Client: Which surface of the chemotaxis protein CheW, from Motiliproteus, does my nanobody cover?

The target sequence is MHSAAAAERWISFNVGRETYAQPISAVKEVIPYTETVPVPGAPSCVDGILNVRGEVITVLCGAALFSPEDRGPEANWRIVILDTAHGHVGVSVDAVSEIVNLEREQIQPVEHGQNQELVVGTAPHGDQLLVLVDLHGYCERAGAEKSGVAAG

The starting nanobody is QVQLQESGGGLVQPGGSLRLSCAASGRTFSRYSMGWFRQAPGKGREFVASISSDGSYTDYTDSVKGRFTISRDNAKNTMYLQMNNLKPEDTATYYCARLEFGIFSPNESFVDHWGQGTQVTVSS

Modelled complex:
């Protein structure tokens, strides 16, 4: 399988002091943060569950995924809803900024050959450095593990 | 290829009302979130209102909350903006916009197709 070589569109968002970006192809929707229902025993990265128009989705806490400091939700937080093969998954973020085009030549890949599951590279944009992430692949892996357990 | 065509603009007195319509071509209207943006002379385009693909969520910029209502009729491939209690500050060209995905308070970077615009002038 060949990865796309052409420019790709990314949604940029903030968590803490850093700006991140995710390819838009997997983004279903961005909604305002809404109080989730906690799930007892869930990993610390799980904020909770939320009912979005009759569909229950898991919401991951972006602060927990990307920031060493635990922070509570604020009025301007957003939930980025990703469309995965195993259903929809939300990720809370501090703010959503814009869609940006990134050329392949602008992307500095992560040098680590192992454990590159979330961060895939960096790219300059204006005065900022974008931290490029693959939230879709992260959520697909988590969902695939659950599906494999159920089948197995 | 989608085409978006606005209608319903015009000249109105302060306190008056107008209803804008946006007709969309093609068969995919019901799959997309839509929005209205406006541009006053000498200014950039600013977000006014947005509506999710099934109409279940709406969002408004603060200056129009309580006065403007966005709606859609997916059977007619049409989106609407009901504008009540209009003020001189609402004078602008209003643009229909198809959004890349549903998003609250989008900026113009989230628009993948624009309409041609319709002029709204609020003048005493």
């Amino acid at each position: 399988m060949h990865s796309a070589a052409a420019a790709e569109r990314w949604i940029s968002f903030n968590v803490g002091r850093e700006t991140y970006a995710q390819p838009i192809s997997a983004v279903k929707e961005v909604i305002p943060y809404t109080e989730t229902v906690p799930v007892p025993g869930a990993p610390s990265c799980v904020d909770g569950i939320l009912n979005v128009r009759g569909e229950v989705i898991t919401v991951l806490c972006g602060a927990a995924l990307f920031s060493p400091e635990d922070r509570g939700p604020e009025a301007n937080w957003r939930i980025v809803i990703l469309d995965t093969a195993h259903g929809h998954v939300g990720v809370s973020v501090d703010a959503v900024s814009e869609i940006v085009n990134l050329e392949r030549e602008q992307i500095q890949p992560v040098e680590h050959g192992q454990n590159q599951e979330l961060v895939v590279g960096t790219a300059p944009h204006g005065d900022q450095l974008l931290v490029l992430v693959d939230l879709h692949g992260y959520c697909e892996r988590a969902g695939a593990e659950k599906s494999g357990v159920a089948a197995g | 290829q989608v085409q978006l065509q606005e209608s319903g603009g015009g000249l109105v007195q302060p306190g008056g009302s107008l209803r804008l319509s946006c007709a969309a071509s093609g068969r995919t209207f019901s799959r997309y979130s839509m929005g209205w943006f406006r541009q006053a002379p000498g200014k950039g385009r600013e977000f006014v209102a947005s509506i999710s693909s099934d109409g279940s969520y709406t969002d408004y910029t603060d200056s129009v909350k309580g006065r403007f209502t966005i709606s859609r009729d997916n059977a007619k491939n049409t989106m609407y903006l009901q504008m009540n209690n209009l003020k001189p500050e609402d004078t602008a060209t209003y643009y229909c916009a198809r959004l890349e995905f549903g998003i609250f308070s989008p900026n113009e970077s989230f628009v993948d197709h624009w309409g041609q615009g319709t002029q709204v002038t609020v003048s005493s």

Consultant: It covers a face made mostly of strands. Numbering each chain sequentially, not by an antibody scheme, the binder's CDR3 lies across target Ile11, Val30 and the stretch from Val96 to Ile99, while its CDR2 reaches Arg53 in a target loop. Every structure and change in binding here comes from a prediction, with nothing measured at the bench.

Client: What does Phe101Gly/Ser105Gly, in CDR3, do to the starting design?

Consultant: The mutant ranks lower. Binder Phe101 rests against target Ile11, Ile24, Val27, Val30 and Ile99, and glycine keeps none of those contacts. Position 105 has no lasting contact either way. New contacts appear in CDR2, but probably cannot make up for uncovering that hydrophobic patch.

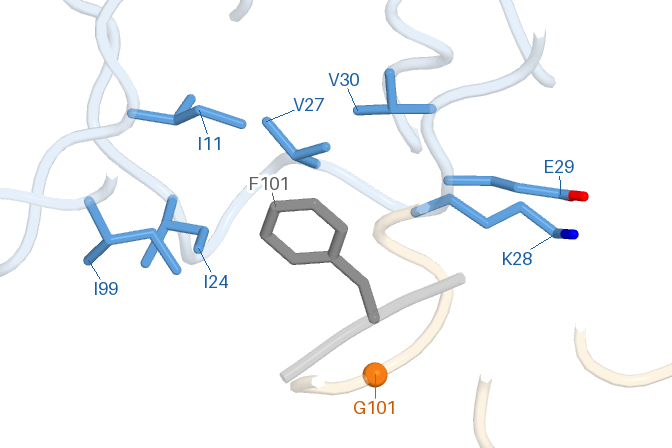
Phe101Gly beside target Ile11, Ile24, Val27, Val30 and Ile99, with the old side chain gray, the new one orange and target residues blue. Throughout, dashed lines are the polar contacts of just the one model drawn; the text counts only contacts that most of the models share.

Client: And Phe104Leu/Phe110Val, also in CDR3?

Consultant: Predicted affinity is far lower, and the model cannot place the binder reliably. In the parent, Phe104 touches target Pro32 and makes a backbone hydrogen bond with Val30, while Phe110 covers Ile11 and Val96 through Ile99. Both replacements are smaller, and valine may fill that broad site poorly, but this pair cannot separate their effects.

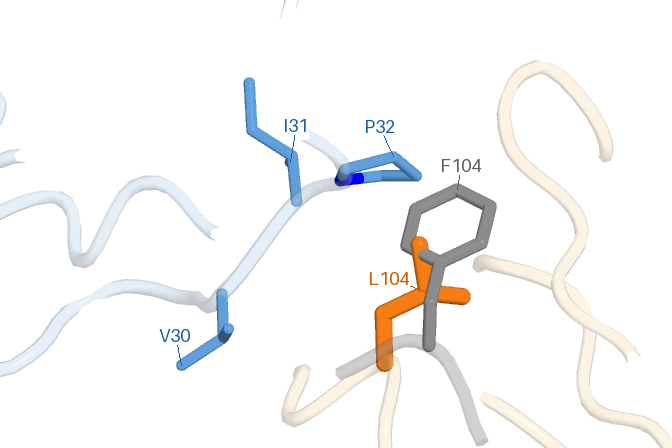
Phe104Leu with target Val30, Ile31 and Pro32.

Client: How about Phe101Tyr/Ser109Asp?

Consultant: This mutant is much less likely to bind, by the model, and has no dependable pose. Tyrosine brings a hydroxyl to the hydrophobic patch under binder position 101. The parent's Ser109 lies against target Glu98 and hydrogen-bonds to the Ile99 backbone, so aspartate would put like charges together. Either could be responsible.

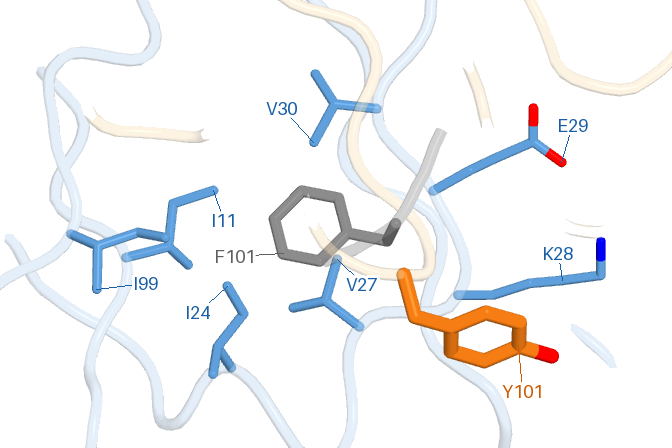
Phe101Tyr among target Ile11, Ile24, Val27, Val30 and Ile99.

Client: What happens with Phe104Arg/Ser109Thr?

Consultant: It ranks far below the parent, again without a trustworthy pose. Arginine replaces the ring against target Pro32 with a positive charge near target Arg78. Threonine keeps a hydroxyl at binder position 109, but its extra methyl may crowd Glu98 and Ile99.

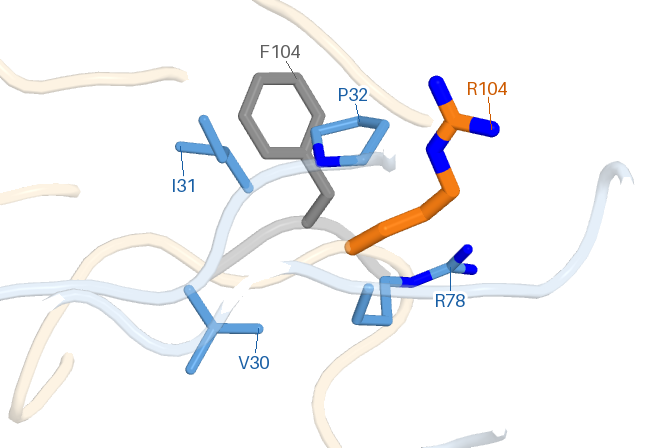
Phe104Arg near target Val30, Pro32 and Arg78.

Client: Where does Gly102Asn/Asn107Tyr, in the same loop, land?

Consultant: It is expected to be a weaker binder. Asn102 keeps the backbone bond to target Val30 and adds a hydrogen bond to Glu29. Tyr107 trades a hydrogen bond to the target's Ser97 backbone for contact with Val96. Meanwhile, binder Phe101 loses Ile11, Val27 and Val30. These losses may outweigh the gains, and the starting design remains the parent.

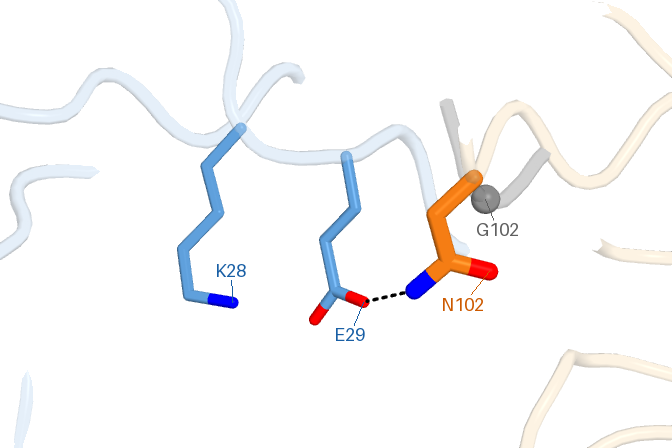
Gly102Asn next to target Lys28 and Glu29.

Client: What about Ser53Trp/Phe104Leu, spanning CDR2 and CDR3?

Consultant: This one ranks higher and becomes the parent. Binder Ser53 has no persistent contact, whereas tryptophan lies against target Arg53, a favorable partner for an aromatic ring. Binder Asp54 also reaches that arginine, and Tyr57 gains Ile31 and Pro32, although Phe101 loses part of its patch. Leu104 preserves the Val30 backbone bond and the Pro32 contact. Since leucine is acceptable here, Phe110Val looks the likelier cause of the earlier drop.

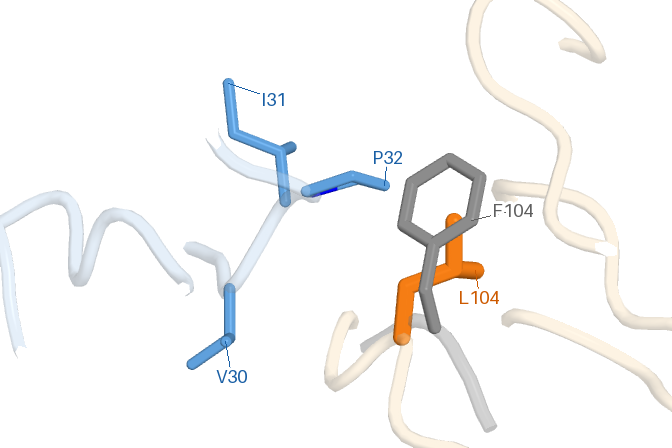
Phe104Leu alongside target Val30, Ile31 and Pro32.

Client: How does Tyr57Ile/Ser105Asp compare with that parent?

Consultant: Predicted affinity is essentially unchanged, so the parent stays. In CDR2, Tyr57 spans target Ile31, Pro32, Val52 and Arg53, and isoleucine retains only Ile31. In CDR3, Ser105 merely grazes target Arg78 and Val96, while aspartate forms a salt bridge with the first and sits against the second. A loss and a gain may be cancelling.

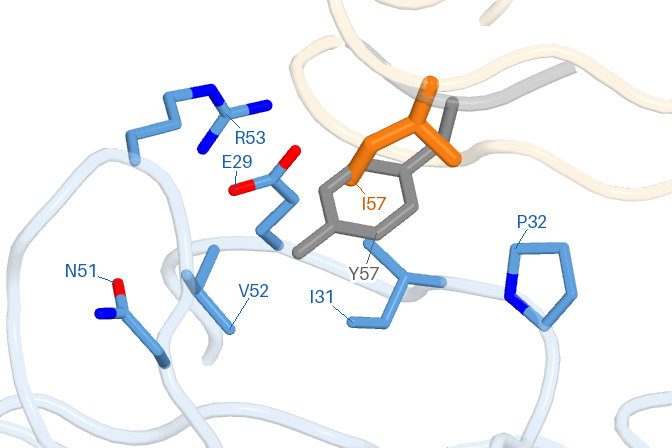
Tyr57Ile with target Ile31, Pro32, Val52 and Arg53.

Client: And Ser56Tyr/Asp59Glu, both in CDR2?

Consultant: The model expects a stronger binder, and both substitutions carry forward. Ser56 only brushes target Arg53, but tyrosine lies against it and hydrogen-bonds to its backbone. Glu59 keeps the aspartate's salt bridge with target Arg78 and, being longer, also touches Pro32. Binder Ile103 picks up Ile99 as well. Either substitution could account for the gain.

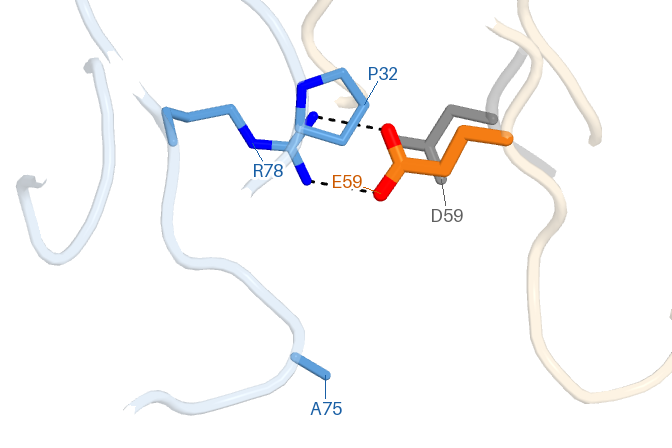
Asp59Glu near target Pro32, Ala75 and Arg78.

Client: What comes of Tyr57Asp/Ile103Val?

Consultant: Predicted affinity falls sharply. Asp57 holds none of the tyrosine's contacts, the pose shifts, and binder Asp54 and Tyr56 both let go of target Arg53. In CDR3, Val103 keeps target Val30 but loses the isoleucine's reach to Ile11 and Ile99. A short, charged side chain probably suits the nonpolar surface around Ile31 and Pro32 poorly.

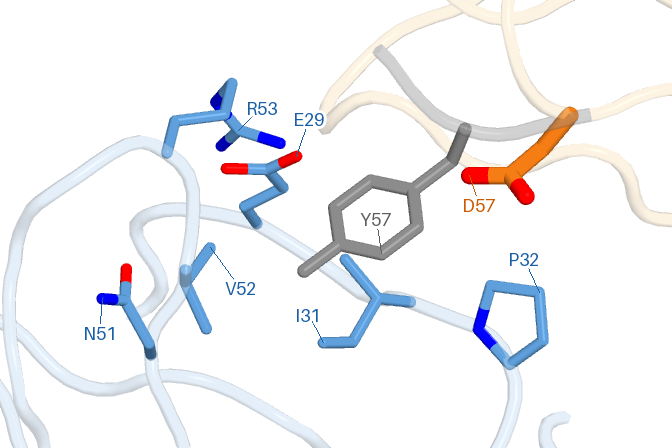
Tyr57Asp with target Ile31, Pro32, Val52 and Arg53.

Client: How does Ile103Tyr/Pro106Ser fare in CDR3?

Consultant: It ranks much lower. Tyr103 keeps target Val30 and gains Val96, including a hydrogen bond to its backbone, but gives up Ile11 and Ile99. Binder Pro106 only skims target Asn76 and Arg78, and serine makes no stable contact. The contacts hardly explain so large a drop. The ring may be too bulky, or the loop may need proline's stiffness.

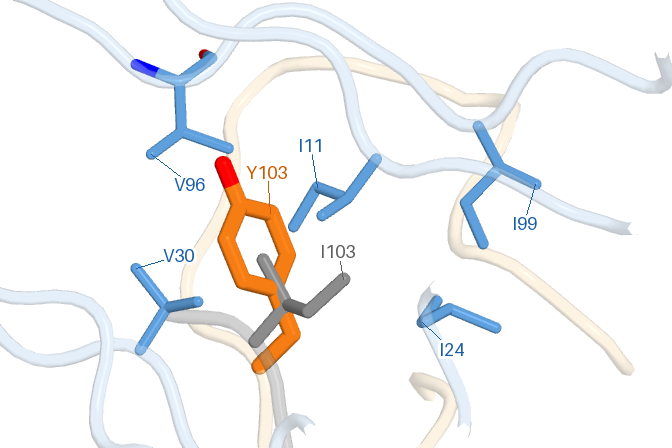
Ile103Tyr among target Ile11, Val30, Val96 and Ile99.

Client: What is the effect of Glu100Pro/Asn107Asp?

Consultant: Binding becomes less likely, by the model. Proline at this CDR3 position still touches target Ile99 but cannot make the glutamate's salt bridge with Arg9. Asp107 loses the hydrogen bond to the target's Ser97 backbone, plausibly because it lacks asparagine's donor group, and only grazes Val96. Two polar links go together, so their shares are unclear.

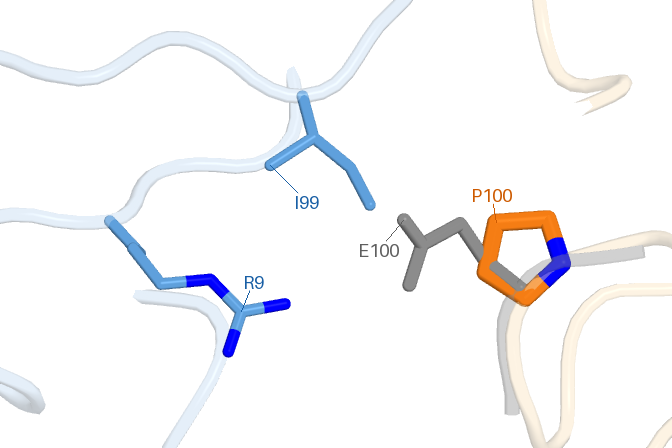
Glu100Pro beside target Arg9 and Ile99.

Client: And Tyr57His/Ser109Gly?

Consultant: The mutant ranks below the parent. The smaller histidine retains only target Ile31 from the tyrosine's contacts. In this parent, Ser109 hydrogen-bonds to the target's Ser97 backbone, which glycine, with no hydroxyl, just brushes. Binder Ile103 also loses Ile99, so both loops appear to loosen.

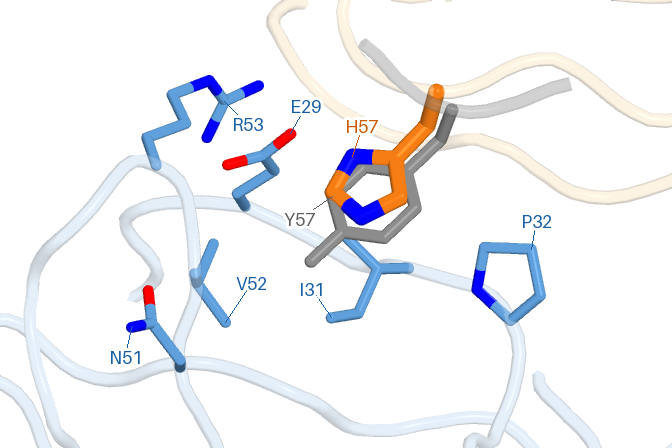
Tyr57His with target Ile31, Pro32, Val52 and Arg53.

Client: What about Tyr56Leu/Tyr57Leu?

Consultant: A weaker binder is expected. Leu56 still lies against target Arg53 but has no group to replace the hydrogen bond to its backbone. Leu57 keeps only Ile31, and binder Ile103 again loses Ile99. Hydrophobicity alone seems not to substitute for the reach of the two tyrosines.

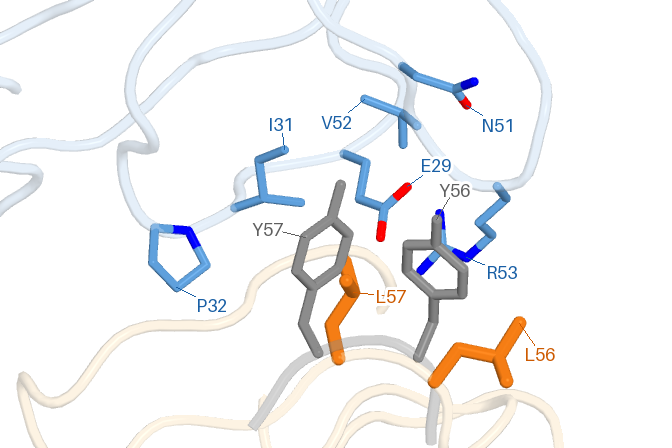
Tyr56Leu/Tyr57Leu around target Ile31, Pro32, Val52 and Arg53.

Client: How does Gly102Tyr/Ile103Val turn out?

Consultant: Predicted affinity is higher, making this the new parent. Tyr102 keeps the backbone bond to target Val30, and Val103 touches only Val30. Binder Phe101 regains Ile11, Ile24 and Val27, perhaps because the smaller neighbor leaves it room. That may outweigh three lost links, from binder Glu59 to Arg78, Leu104 to Val30 and Ser109 to Ser97. Neither substitution is isolated, but valine's acceptability here points toward Tyr57Asp in the earlier pairing.

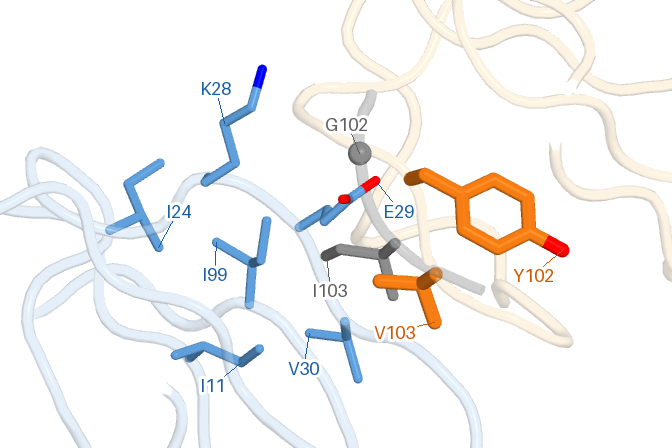
Gly102Tyr/Ile103Val with target Ile11, Ile24, Glu29, Val30 and Ile99.

Client: What does Ser109Val/Phe110Tyr do?

Consultant: The ranking drops steeply, and the model finds no reliable pose. Valine cannot make the hydrogen bond that Ser109 now forms with the target's Ile99 backbone. Tyrosine adds a hydroxyl where Phe110 fits against target Ile11 and Val96 through Ile99. This stretch of CDR3 may have little room to spare.

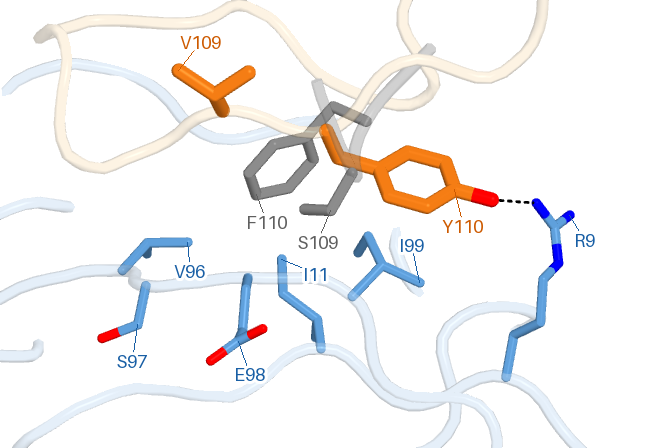
Ser109Val/Phe110Tyr against target Ile11, Val96, Ser97, Glu98 and Ile99.

Client: And Tyr102His/Ser109Gly?

Consultant: By the model, it is less likely to bind than the parent. His102 keeps the Val30 backbone bond, touches target Glu29 and hydrogen-bonds to the Lys28 backbone, while binder Glu59 and Leu104 recover their polar links. However, Gly109 loses the hydrogen bond to Ile99, and binder Phe101 loses Ile11, Glu29 and Ile99. Extra polar contacts apparently do not compensate.

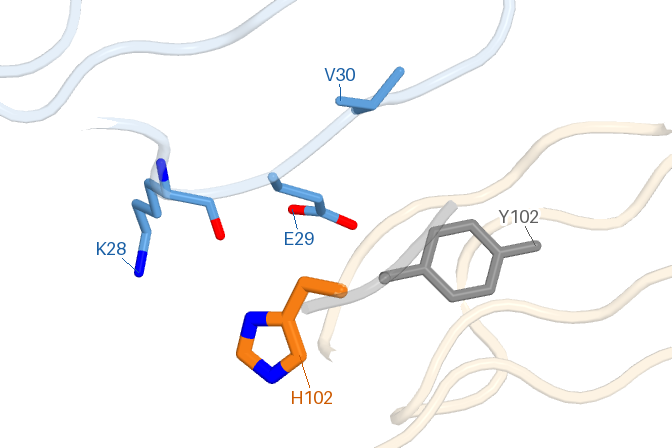
Tyr102His beside target Lys28, Glu29 and Val30.

Client: Which design is best overall?

Consultant: The one carrying Ser53Trp/Ser56Tyr/Asp59Glu/Gly102Tyr/Ile103Val/Phe104Leu. It ranks far above the start, with a confidently predicted interface.

Its sequence is QVQLQESGGGLVQPGGSLRLSCAASGRTFSRYSMGWFRQAPGKGREFVASISWDGYYTEYTDSVKGRFTISRDNAKNTMYLQMNNLKPEDTATYYCARLEFYVLSPNESFVDHWGQGTQVTVSS

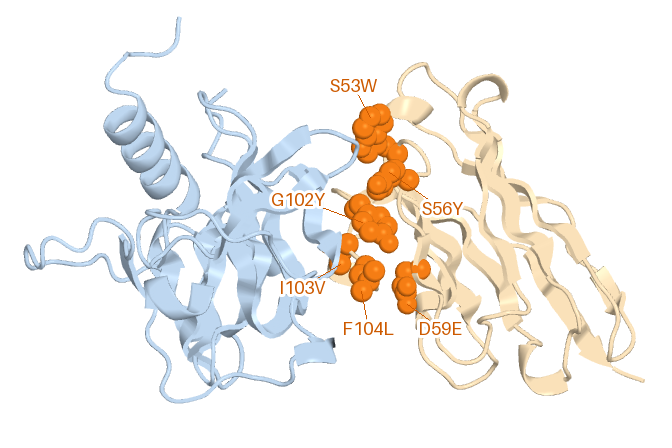
The whole final complex, with the target pale blue, the binder pale orange and side chains that differ from the start as orange spheres.

Client: So what does this target want from a binder?

Consultant: The predictions favor two phenylalanines in CDR3: Phe101 on the target's Ile11, Ile24, Val27 and Val30 patch, and Phe110 along Val96 through Ile99. Between them, they favor tyrosine at 102, with its backbone bonded to target Val30, and modest aliphatic side chains at 103 and 104. Binder Glu100 supplies a charge for Arg9, while Asn107 and Ser109 provide small hydrogen-bonding groups for the target's backbone.

In CDR2, they favor Asp54 and Tyr56 against target Arg53, and Tyr57 over Ile31 and Pro32. Binder Trp53 and Glu59 arrive in improved mutants but hold no steady contact in the final model, so their roles are less certain.

The predictions argue against replacing Phe101, Ser109 or Phe110, even conservatively, since every such mutant ranks lower. They also disfavor aspartate at 57, tyrosine at 103 and arginine at 104. Because the substitutions all come in pairs, each of these preferences is an inference.